# Shaping a minibinder for an archaeal tRNA-binding domain

A methionine, long, flexible and greasy, lies on one strand of our target, with three side chains of the starting binder gathered around it. The target is the tRNA-binding domain of methionine--tRNA ligase from Methanobrevibacter smithii, and the binder is a three-helix minibinder of 67 residues.

Target sequence: DFDKVVIKIGQVKEAEKIEKSDKLLKLQVDIGDETRQIVAGLAKQYAPEELIDRKVAVVVNLQPAKLFGTLSEGMILATGESAALLSPDECEVGERIQ

Starting binder: SEENNLVIFLRLLGPEEIDKILKTVKDWNEIMKDVDGDDEFVRKFKKMIERIIERIKKVLEEKKKKS

Predicted complex (target, then binder):
Amino acid sequence: DFDKVVIKIGQVKEAEKIEKSDKLLKLQVDIGDETRQIVAGLAKQYAPEELIDRKVAVVVNLQPAKLFGTLSEGMILATGESAALLSPDECEVGERIQ
Amino acid sequence: SEENNLVIFLRLLGPEEIDKILKTVKDWNEIMKDVDGDDEFVRKFKKMIERIIERIKKVLEEKKKKS
């Protein structure tokens, strides 16, 4: 049973719209030890270029899932200022919160 | 402990930040209504969304009661 939620701070390296969805972006997110492709429901809030280099709080303990035909290996919970509050050191991309 | 990771994250934030996260995760509920739910991984994704929403609501209630 999946009872835990594990969060890491990541940084968006690439972002693009998913064709045929006005709600989803396909992101490449550096979580320290790897870069993951993550589908995020942020298209209504952000243009893709606004997300490049932003820090994000990422749920990393999800099994990969195909969402609208696109593989996602995580879930974005917070972007920018909210995520930065939990990463006081820019060099700590990939650190687990706590 | 690993279970506290999300709750600890949320407790470090103010109510406005938590509300933004809740909105982000609730938007996933709307998106997932259009996703075919027969895939085991899609079902697990939906359960994770629900679990996160539940925990967010609990932390928000805690903060409202302390104010």
């Amino acid at each position: 049973d999946f009872d835990k939620v594990v969060i890491k701070i990541g940084q968006v390296k690439e972002a693009e719209k998913i064709e045929k969805s006005d709600k989803l972006l396909k992101l490449q997110v550096d979580i320290g030890d790897e870069t993951r492709q993550i589908v995020a429901g942020l298209a209504k809030q952000y243009a893709p270029e606004e997300l490049i280099d932003r820090k994000v709080a990422v749920v990393v303990n999800l099994q990969p899932a195909k969402l609208f035909g696109t593989l996602s290996e995580g879930m974005i919970l917070a972007t920018g200022e909210s995520a930065a509050l939990l990463s006081p050191d820019e060099c700590e991309v990939g650190e687990r919160i706590q | 402990s690993e279970e506290n990771n999300l709750v600890i994250f949320l407790r470090l934030l103010g109510p406005e930040e938590i509300d933004k996260i809740l909105k982000t995760v609730k938007d996933w509920n709307e998106i997932m209504k259009d996703v075919d739910g027969d895939d085991e991984f899609v079902r697990k994704f939906k359960k994770m969304i629900e679990r996160i929403i539940e925990r967010i609501k609990k932390v928000l209630e805690e903060k409202k009661k302390k104010s």

Every structure and outcome here is computed, with no binding measurements behind it. Each step mutates the binder and compares the result with the baseline, the best design up to that point.

## 1. Asn5 to Phe, Trp28 to Leu, Met48 to Leu

With these three mutations, predicted binding is far weaker. Asn5, in the opening loop, hydrogen-bonds to the target's backbone at Ile7 and Ile97, which a Phe side chain cannot do. Trp28 in helix 2 covers target Leu24, Val39, Ala40 and Leu67, while Met48 in helix 3 meets target Leu62. The mutant cannot be placed reliably, so we cannot tell which change matters most.

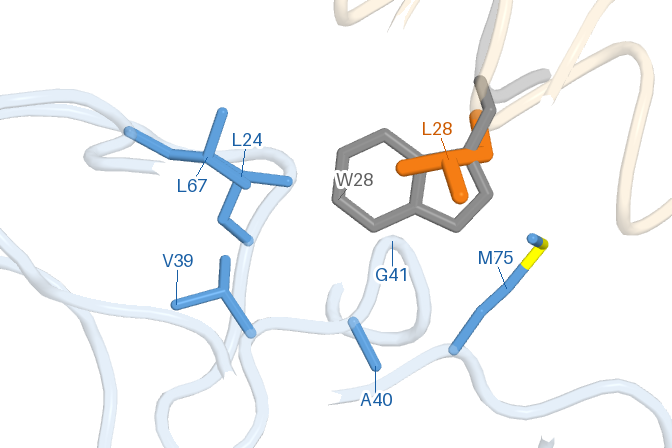
Trp28 to Leu near target Leu24, Val39, Ala40, Leu67 and Met75, with the old side chain gray, the new one orange and target residues blue. Dashes in these pictures mark polar contacts in a single prediction; some don't hold up in repeat predictions, and the text doesn't count them.

## 2. Glu17 to Gln

The prediction is essentially unchanged, and the baseline stays. Glu17, in helix 2, only grazes target Ser82, whereas Gln rests against target Leu85. Neither the negative charge nor the new contact seems to count for much.

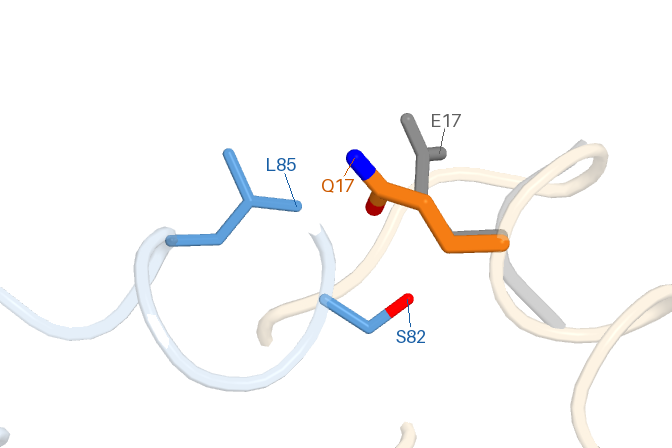
Glu17 to Gln beside target Ser82 and Leu85.

## 3. Ile52 to Glu

This design falls far behind in the prediction. Ile52 reaches from helix 3 into a hydrophobic patch formed by target Val5, Met75 and Leu77. With Glu, no trustworthy arrangement of the complex emerges, probably because a carboxylate would have to give up its water among nonpolar neighbors.

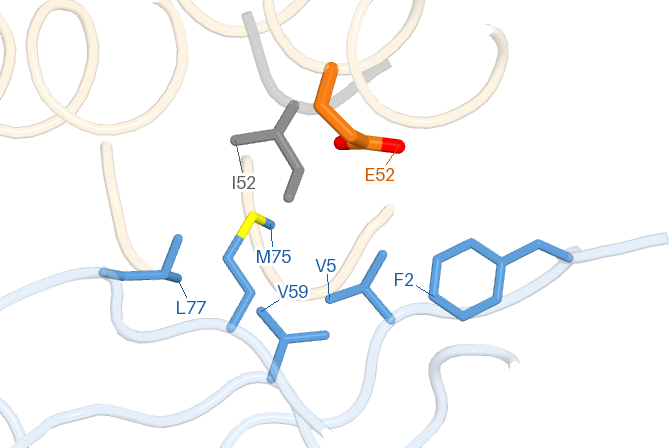
Ile52 to Glu among target Phe2, Val5, Val59, Met75 and Leu77.

## 4. Thr24 to Asn

The mutant is a far better predicted binder and becomes the baseline. Thr24, in helix 2, merely brushes target Leu42, Gln45, Ile76 and Leu77. Asn forms a hydrogen bond with target Gln45, plausibly because its amide reaches farther than the Thr hydroxyl.

Elsewhere, binder Val35, Met48 and Arg51 pick up target Leu67, Val59 and Val5 respectively, while binder Leu13 leaves target Leu85. The gain may therefore reflect better overall seating as well as the new bond.

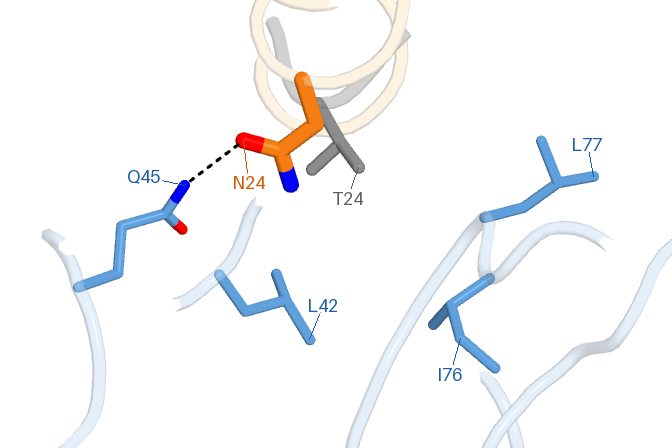
Thr24 to Asn near target Leu42, Gln45, Ile76 and Leu77.

## 5. Glu3 to Tyr, Phe9 to Trp, Phe41 to Ser

The trio outperforms the baseline in silico, and all three mutations carry forward. In helix 1, Trp9 keeps Phe's contacts with target Ala57, Ala78 and Leu86, exchanging target Ile7 and Ser82 for Leu77. A broad ring seems a natural match for this largely nonpolar surface.

Tyr3 only skims the target, as Glu did. Ser41, in helix 3, still meets target Gln63 and Ala65 despite being much smaller than Phe, and binder Trp28 gains target Met75. No single mutation can take the credit.

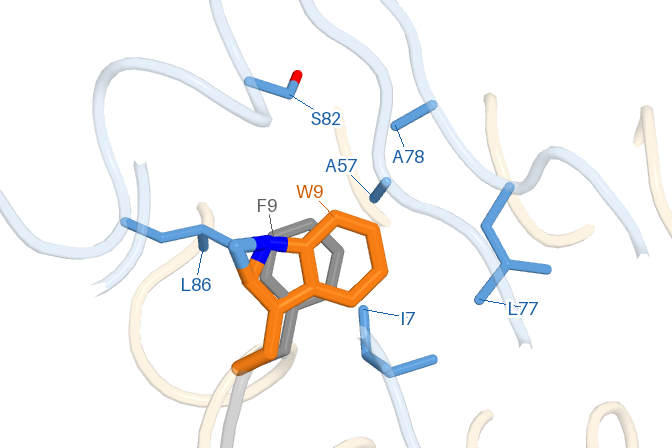
Phe9 to Trp amid target Ile7, Ala57, Leu77, Ala78, Ser82 and Leu86.

## 6. Ser1 to Ala, Asn24 to Glu, Arg55 to Lys

Predicted binding is weaker, so these are dropped. Ala1 loses Ser's faint touch on target Gln98. Glu24 stays loosely near target Gln45, although Asn's own contact is also faint in this comparison. In helix 3, Lys55 leans on target Val5 but lacks Arg's hydrogen bond to the backbone of target Asp3. That bond is a plausible cause, though it is not tested alone.

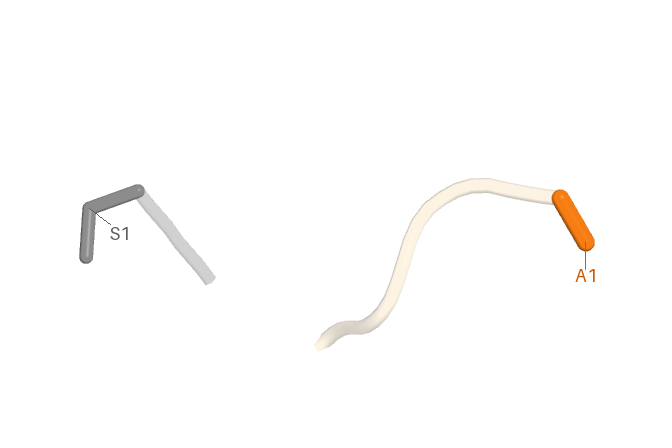
Ser1 to Ala, with the old binder overlaid on the new pose and no target residue close enough to draw.

## 7. Leu6 to Asp

The Asp variant underperforms in silico. Leu6, in helix 1, lies against target Val5 and Ile7, and Asp retains only Val5. Binder Arg51 gains target Phe2, but binder Trp9, Ile31 and Ser41 each lose a contact. A charged group appears to be a poor substitute for Leu on this nonpolar patch.

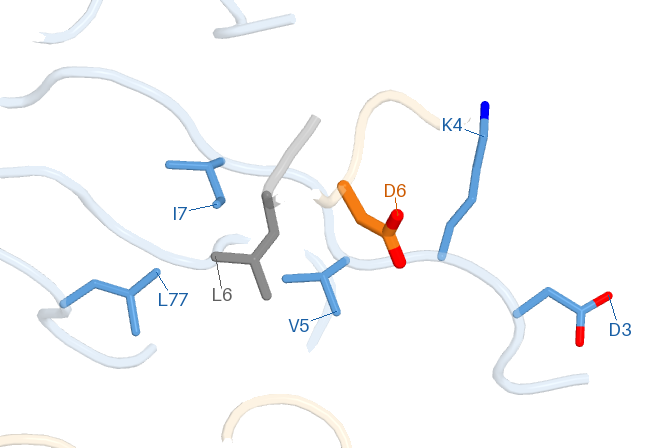
Leu6 to Asp near target Asp3, Lys4, Val5, Ile7 and Leu77.

## 8. Leu13 to Ala

Here we get a poorer predicted binder. Leu13, in the loop after helix 1, just grazes target Ser82 and Leu86, and Ala just grazes target Leu85, which explains little. However, binder Ile21, Asp34 and Val35 lose target Ala78, Phe68 and Leu67 respectively. Leu may help hold the binder in shape.

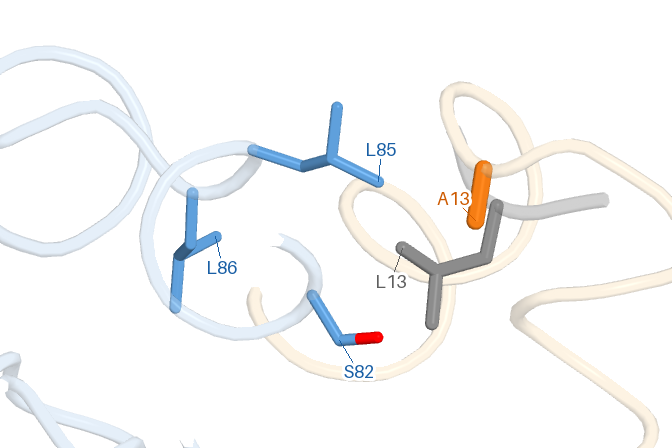
Leu13 to Ala beside target Ser82, Leu85 and Leu86.

## 9. Trp28 to Phe

Phe comes out ahead in the prediction and joins the baseline. Trp28 contacts target Val39, Ala40, Leu67 and Met75. The smaller ring keeps Ala40 and Met75, lets go of the other two and adds target Leu24. Its binder neighbor Val25 now reaches target Met75 too.

Helix 3 gives up some contacts, including the hydrogen bond from binder Lys44 to target Gln63. The benefit may come from how comfortably a compact aromatic ring fits this hydrophobic spot.

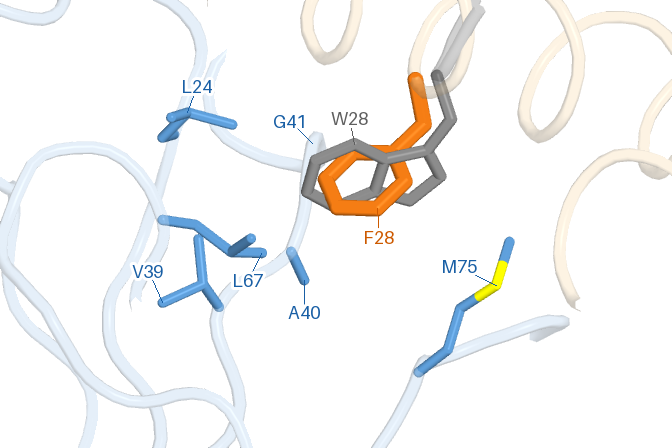
Trp28 to Phe among target Leu24, Val39, Ala40, Leu67 and Met75.

## 10. Val35 to Met

Predicted binding weakens, and Val stays. From the loop after helix 2, Val35 touches target Phe68, and the longer Met adds target Leu67. Meanwhile, binder Asp34 loses target Phe68 and binder Lys44 loses target Gln63. The extra reach may come at the expense of the surrounding fit.

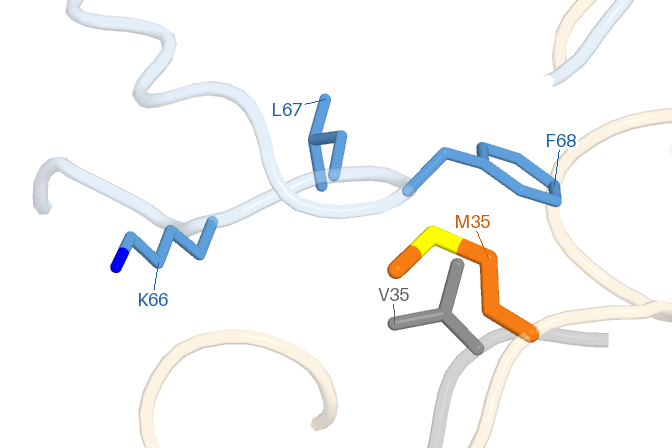
Val35 to Met beside target Lys66, Leu67 and Phe68.

## 11. Leu10 to Tyr, Met32 to Val, Lys47 to Glu

This combination is a much poorer predicted binder. Positions 10 and 47, in helices 1 and 3, have no consistent contact with the target before or after, and Val32 in helix 2 meets target Leu67 just as Met does. Yet the binder moves, with Trp9 losing target Ala57 and Ser41 losing target Ala65. The mutated residues' own contacts do not account for this.

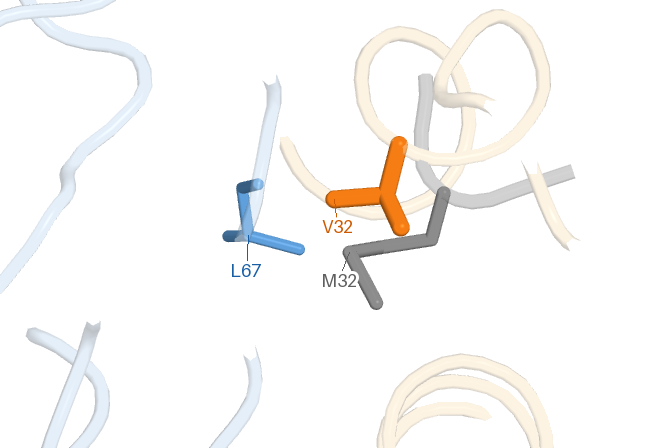
Met32 to Val next to target Leu67.

## 12. Asn5 to Gln

The longer amide comes out behind in the prediction. Both residues hydrogen-bond to the backbone of target Ile7, but Asn5 also pairs its own backbone with that of target Val5. That pairing disappears here, as does the contact between binder Trp9 and target Ile7. The extra methylene may make the loop harder to seat.

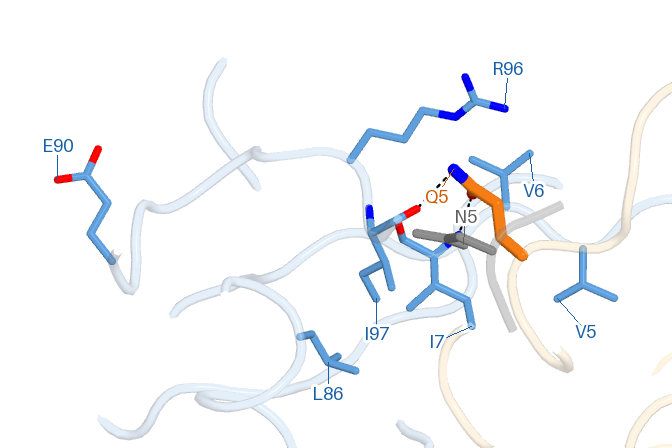
Asn5 to Gln near target Val5, Val6, Ile7 and Ile97.

## 13. Leu13 to Glu

Predicted binding is far weaker. In the current baseline, Leu13 rests on target Ser82, while Glu finds no lasting partner. The binder repositions, and its Ile21 leaves target Ala78, as happens with Ala13. Together, the two variants suggest that hydrophobic bulk matters here and that a negative charge is especially disruptive.

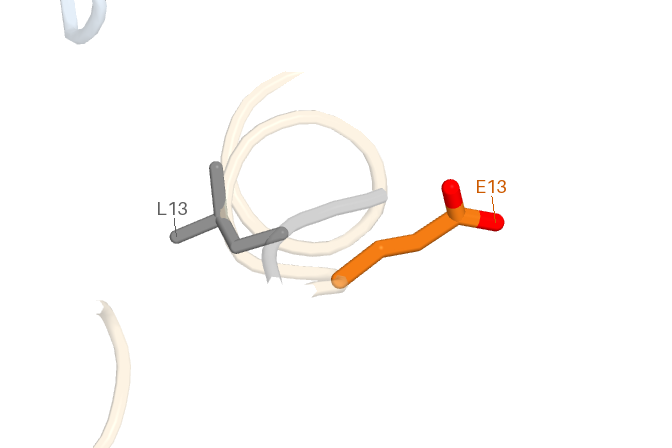
Leu13 to Glu, with the old binder overlaid on the new pose and no target residue within drawing range.

## 14. Leu6 to Lys

Lys underperforms by a wide margin in silico. It abandons Leu's partner, target Val5, for target Pro88 as the binder settles differently. Binder Ile8 moves onto target Ile7, Ile9 and Leu86, while binder Trp9 loses target Ile7, Ala57 and Leu77. Since both charges fare badly at position 6, its nonpolar character is probably what counts.

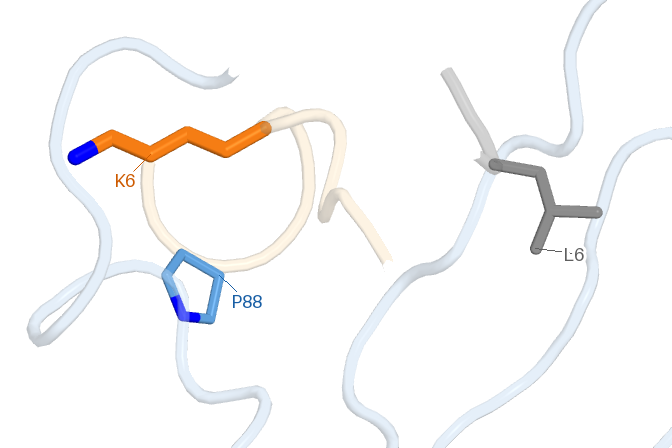
Leu6 to Lys near target Pro88, with the old binder overlaid on the new pose.

## 15. Asn5 to Gln, Trp9 to Phe, Lys20 to Arg

The result is a poorer predicted binder. Baseline Trp9 spans target Ile7, Ala57, Leu77, Ala78, Ser82, Leu85 and Leu86, and hydrogen-bonds to the Ser82 backbone. Phe has no ring NH to donate and loses that bond, along with contacts to Ala57, Ser82 and Leu85, though it gains target Ile97.

Gln5 keeps both hydrogen bonds this time, and position 20 in helix 2 stays clear of the target. Because Gln5 is unfavorable alone, we cannot pin the decline on Phe9.

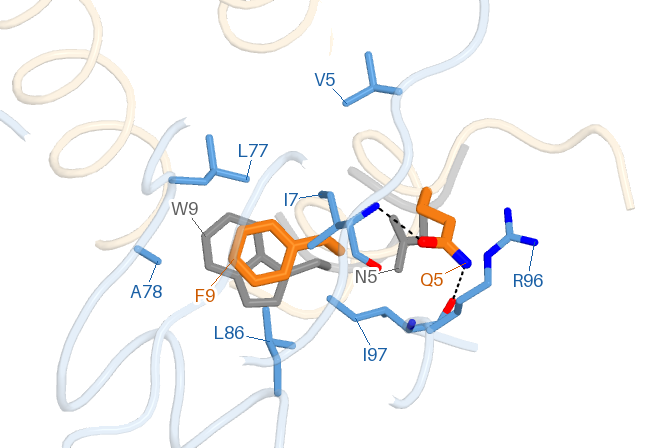
Trp9 to Phe and Asn5 to Gln near target Val5, Ile7, Leu77, Ala78, Leu86 and Ile97.

## 16. Glu2 to Gln, Trp9 to Asp, Ser41 to Asn

These mutations land far behind in the prediction. Asp9 holds none of Trp's contacts, Gln2 loses target Val6, and Asn41 trades target Ala65 for a hydrogen bond to target Gln63. The binder changes position, and its Leu6 comes off target Val5. Putting a small, charged residue on Trp9's hydrophobic surface is the likeliest cause, although it is not isolated.

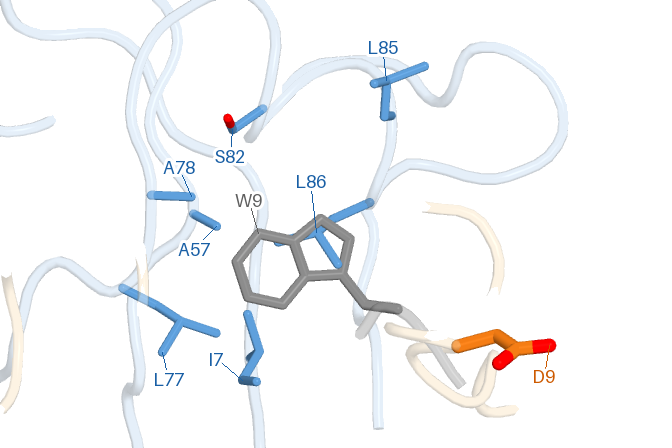
Trp9 to Asp amid target Ile7, Ala57, Leu77, Ala78, Ser82, Leu85 and Leu86.

## 17. Trp9 to Val

With Val, predicted binding is weaker. It reaches only target Leu86 and Ile97, leaving most of Trp's footprint and its hydrogen bond behind. Binder Leu13 and Glu17 gain target Leu85, but binder Asn24 loses its bond to target Gln45. This single mutation suggests that being hydrophobic is not enough at position 9 without Trp's size or ring NH.

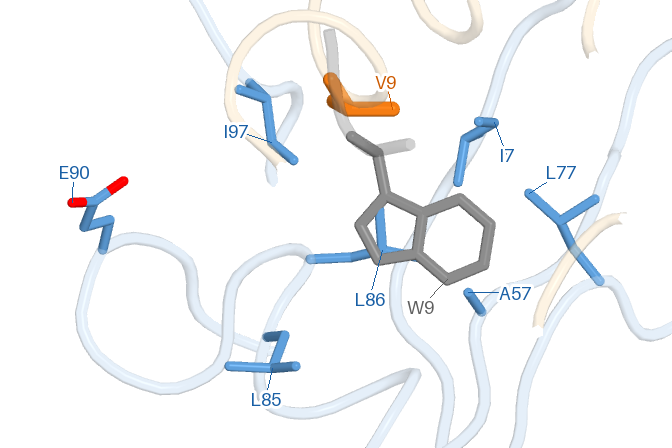
Trp9 to Val near target Ile7, Ala57, Leu77, Leu85, Leu86 and Ile97.

## 18. Tyr3 to Thr

The two designs are about level in the prediction, and Tyr stays. Tyr3 skims target Lys4 to Val6 and Cys91 to Val93, whereas Thr skims only Lys4, and binder Leu13 gains target Leu85. The ring seems dispensable, which hints that the gain in step 5 comes from positions 9 or 41.

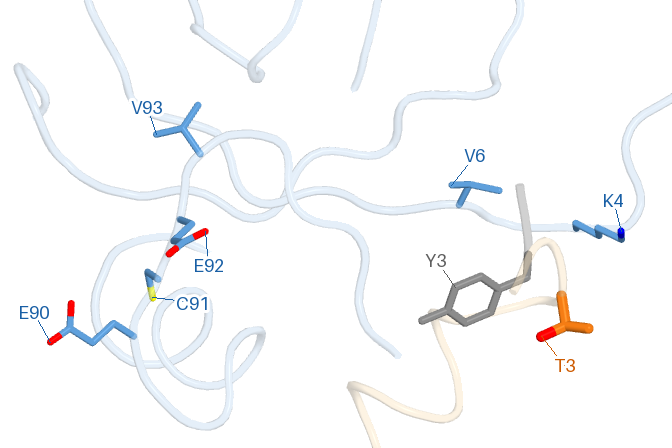
Tyr3 to Thr near target Lys4, Val6, Cys91, Glu92 and Val93.

## What the target wants

The best design is the baseline from step 9, a far better predicted binder than the start, with a confidently modelled interface. It carries Glu3 to Tyr, Phe9 to Trp, Thr24 to Asn, Trp28 to Phe and Phe41 to Ser.

Final binder: SEYNNLVIWLRLLGPEEIDKILKNVKDFNEIMKDVDGDDESVRKFKKMIERIIERIKKVLEEKKKKS

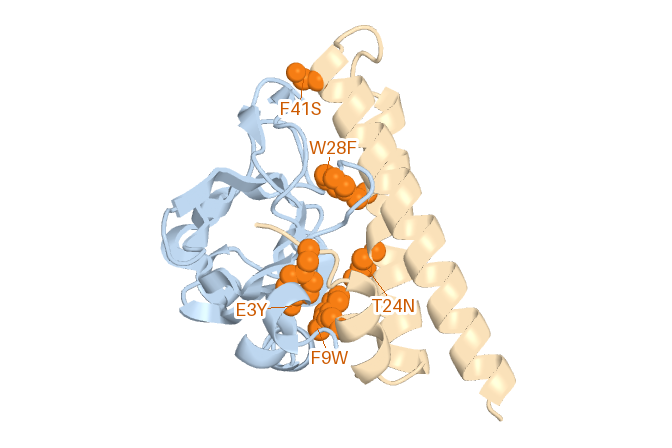
The final complex, with the target pale blue, the binder pale orange and side chains that differ from the start as orange spheres.

The predictions favor a hydrophobic face with two differently sized aromatic anchors: Trp9 across the target surface around Leu77, Ala78 and Leu86, and Phe28 against target Leu24, Ala40 and Met75. Binder Leu6 and Ile52 supply nonpolar contact at target Val5, and Leu is preferred at position 13, as is compact Val at 35. Binder Phe45 and Ile49, which are never varied, extend this face over target Leu62, Leu67 and Met75.

Among polar residues, the predictions favor short amides: Asn24 facing target Gln45, and Asn5 along the target backbone at Val5 and Ile7. Binder Arg51 forms a salt bridge with target Asp3 and Arg55 bonds to its backbone, though neither is tested alone. Positions 3 and 17 tolerate the substitutions tried.

The predictions argue against charge at binder positions 6, 13 and 52, against small side chains at 9 and 13, and against lengthening 5 or 35. Even a residue that gains a contact can lower predicted binding if the rest of the interface fits less well.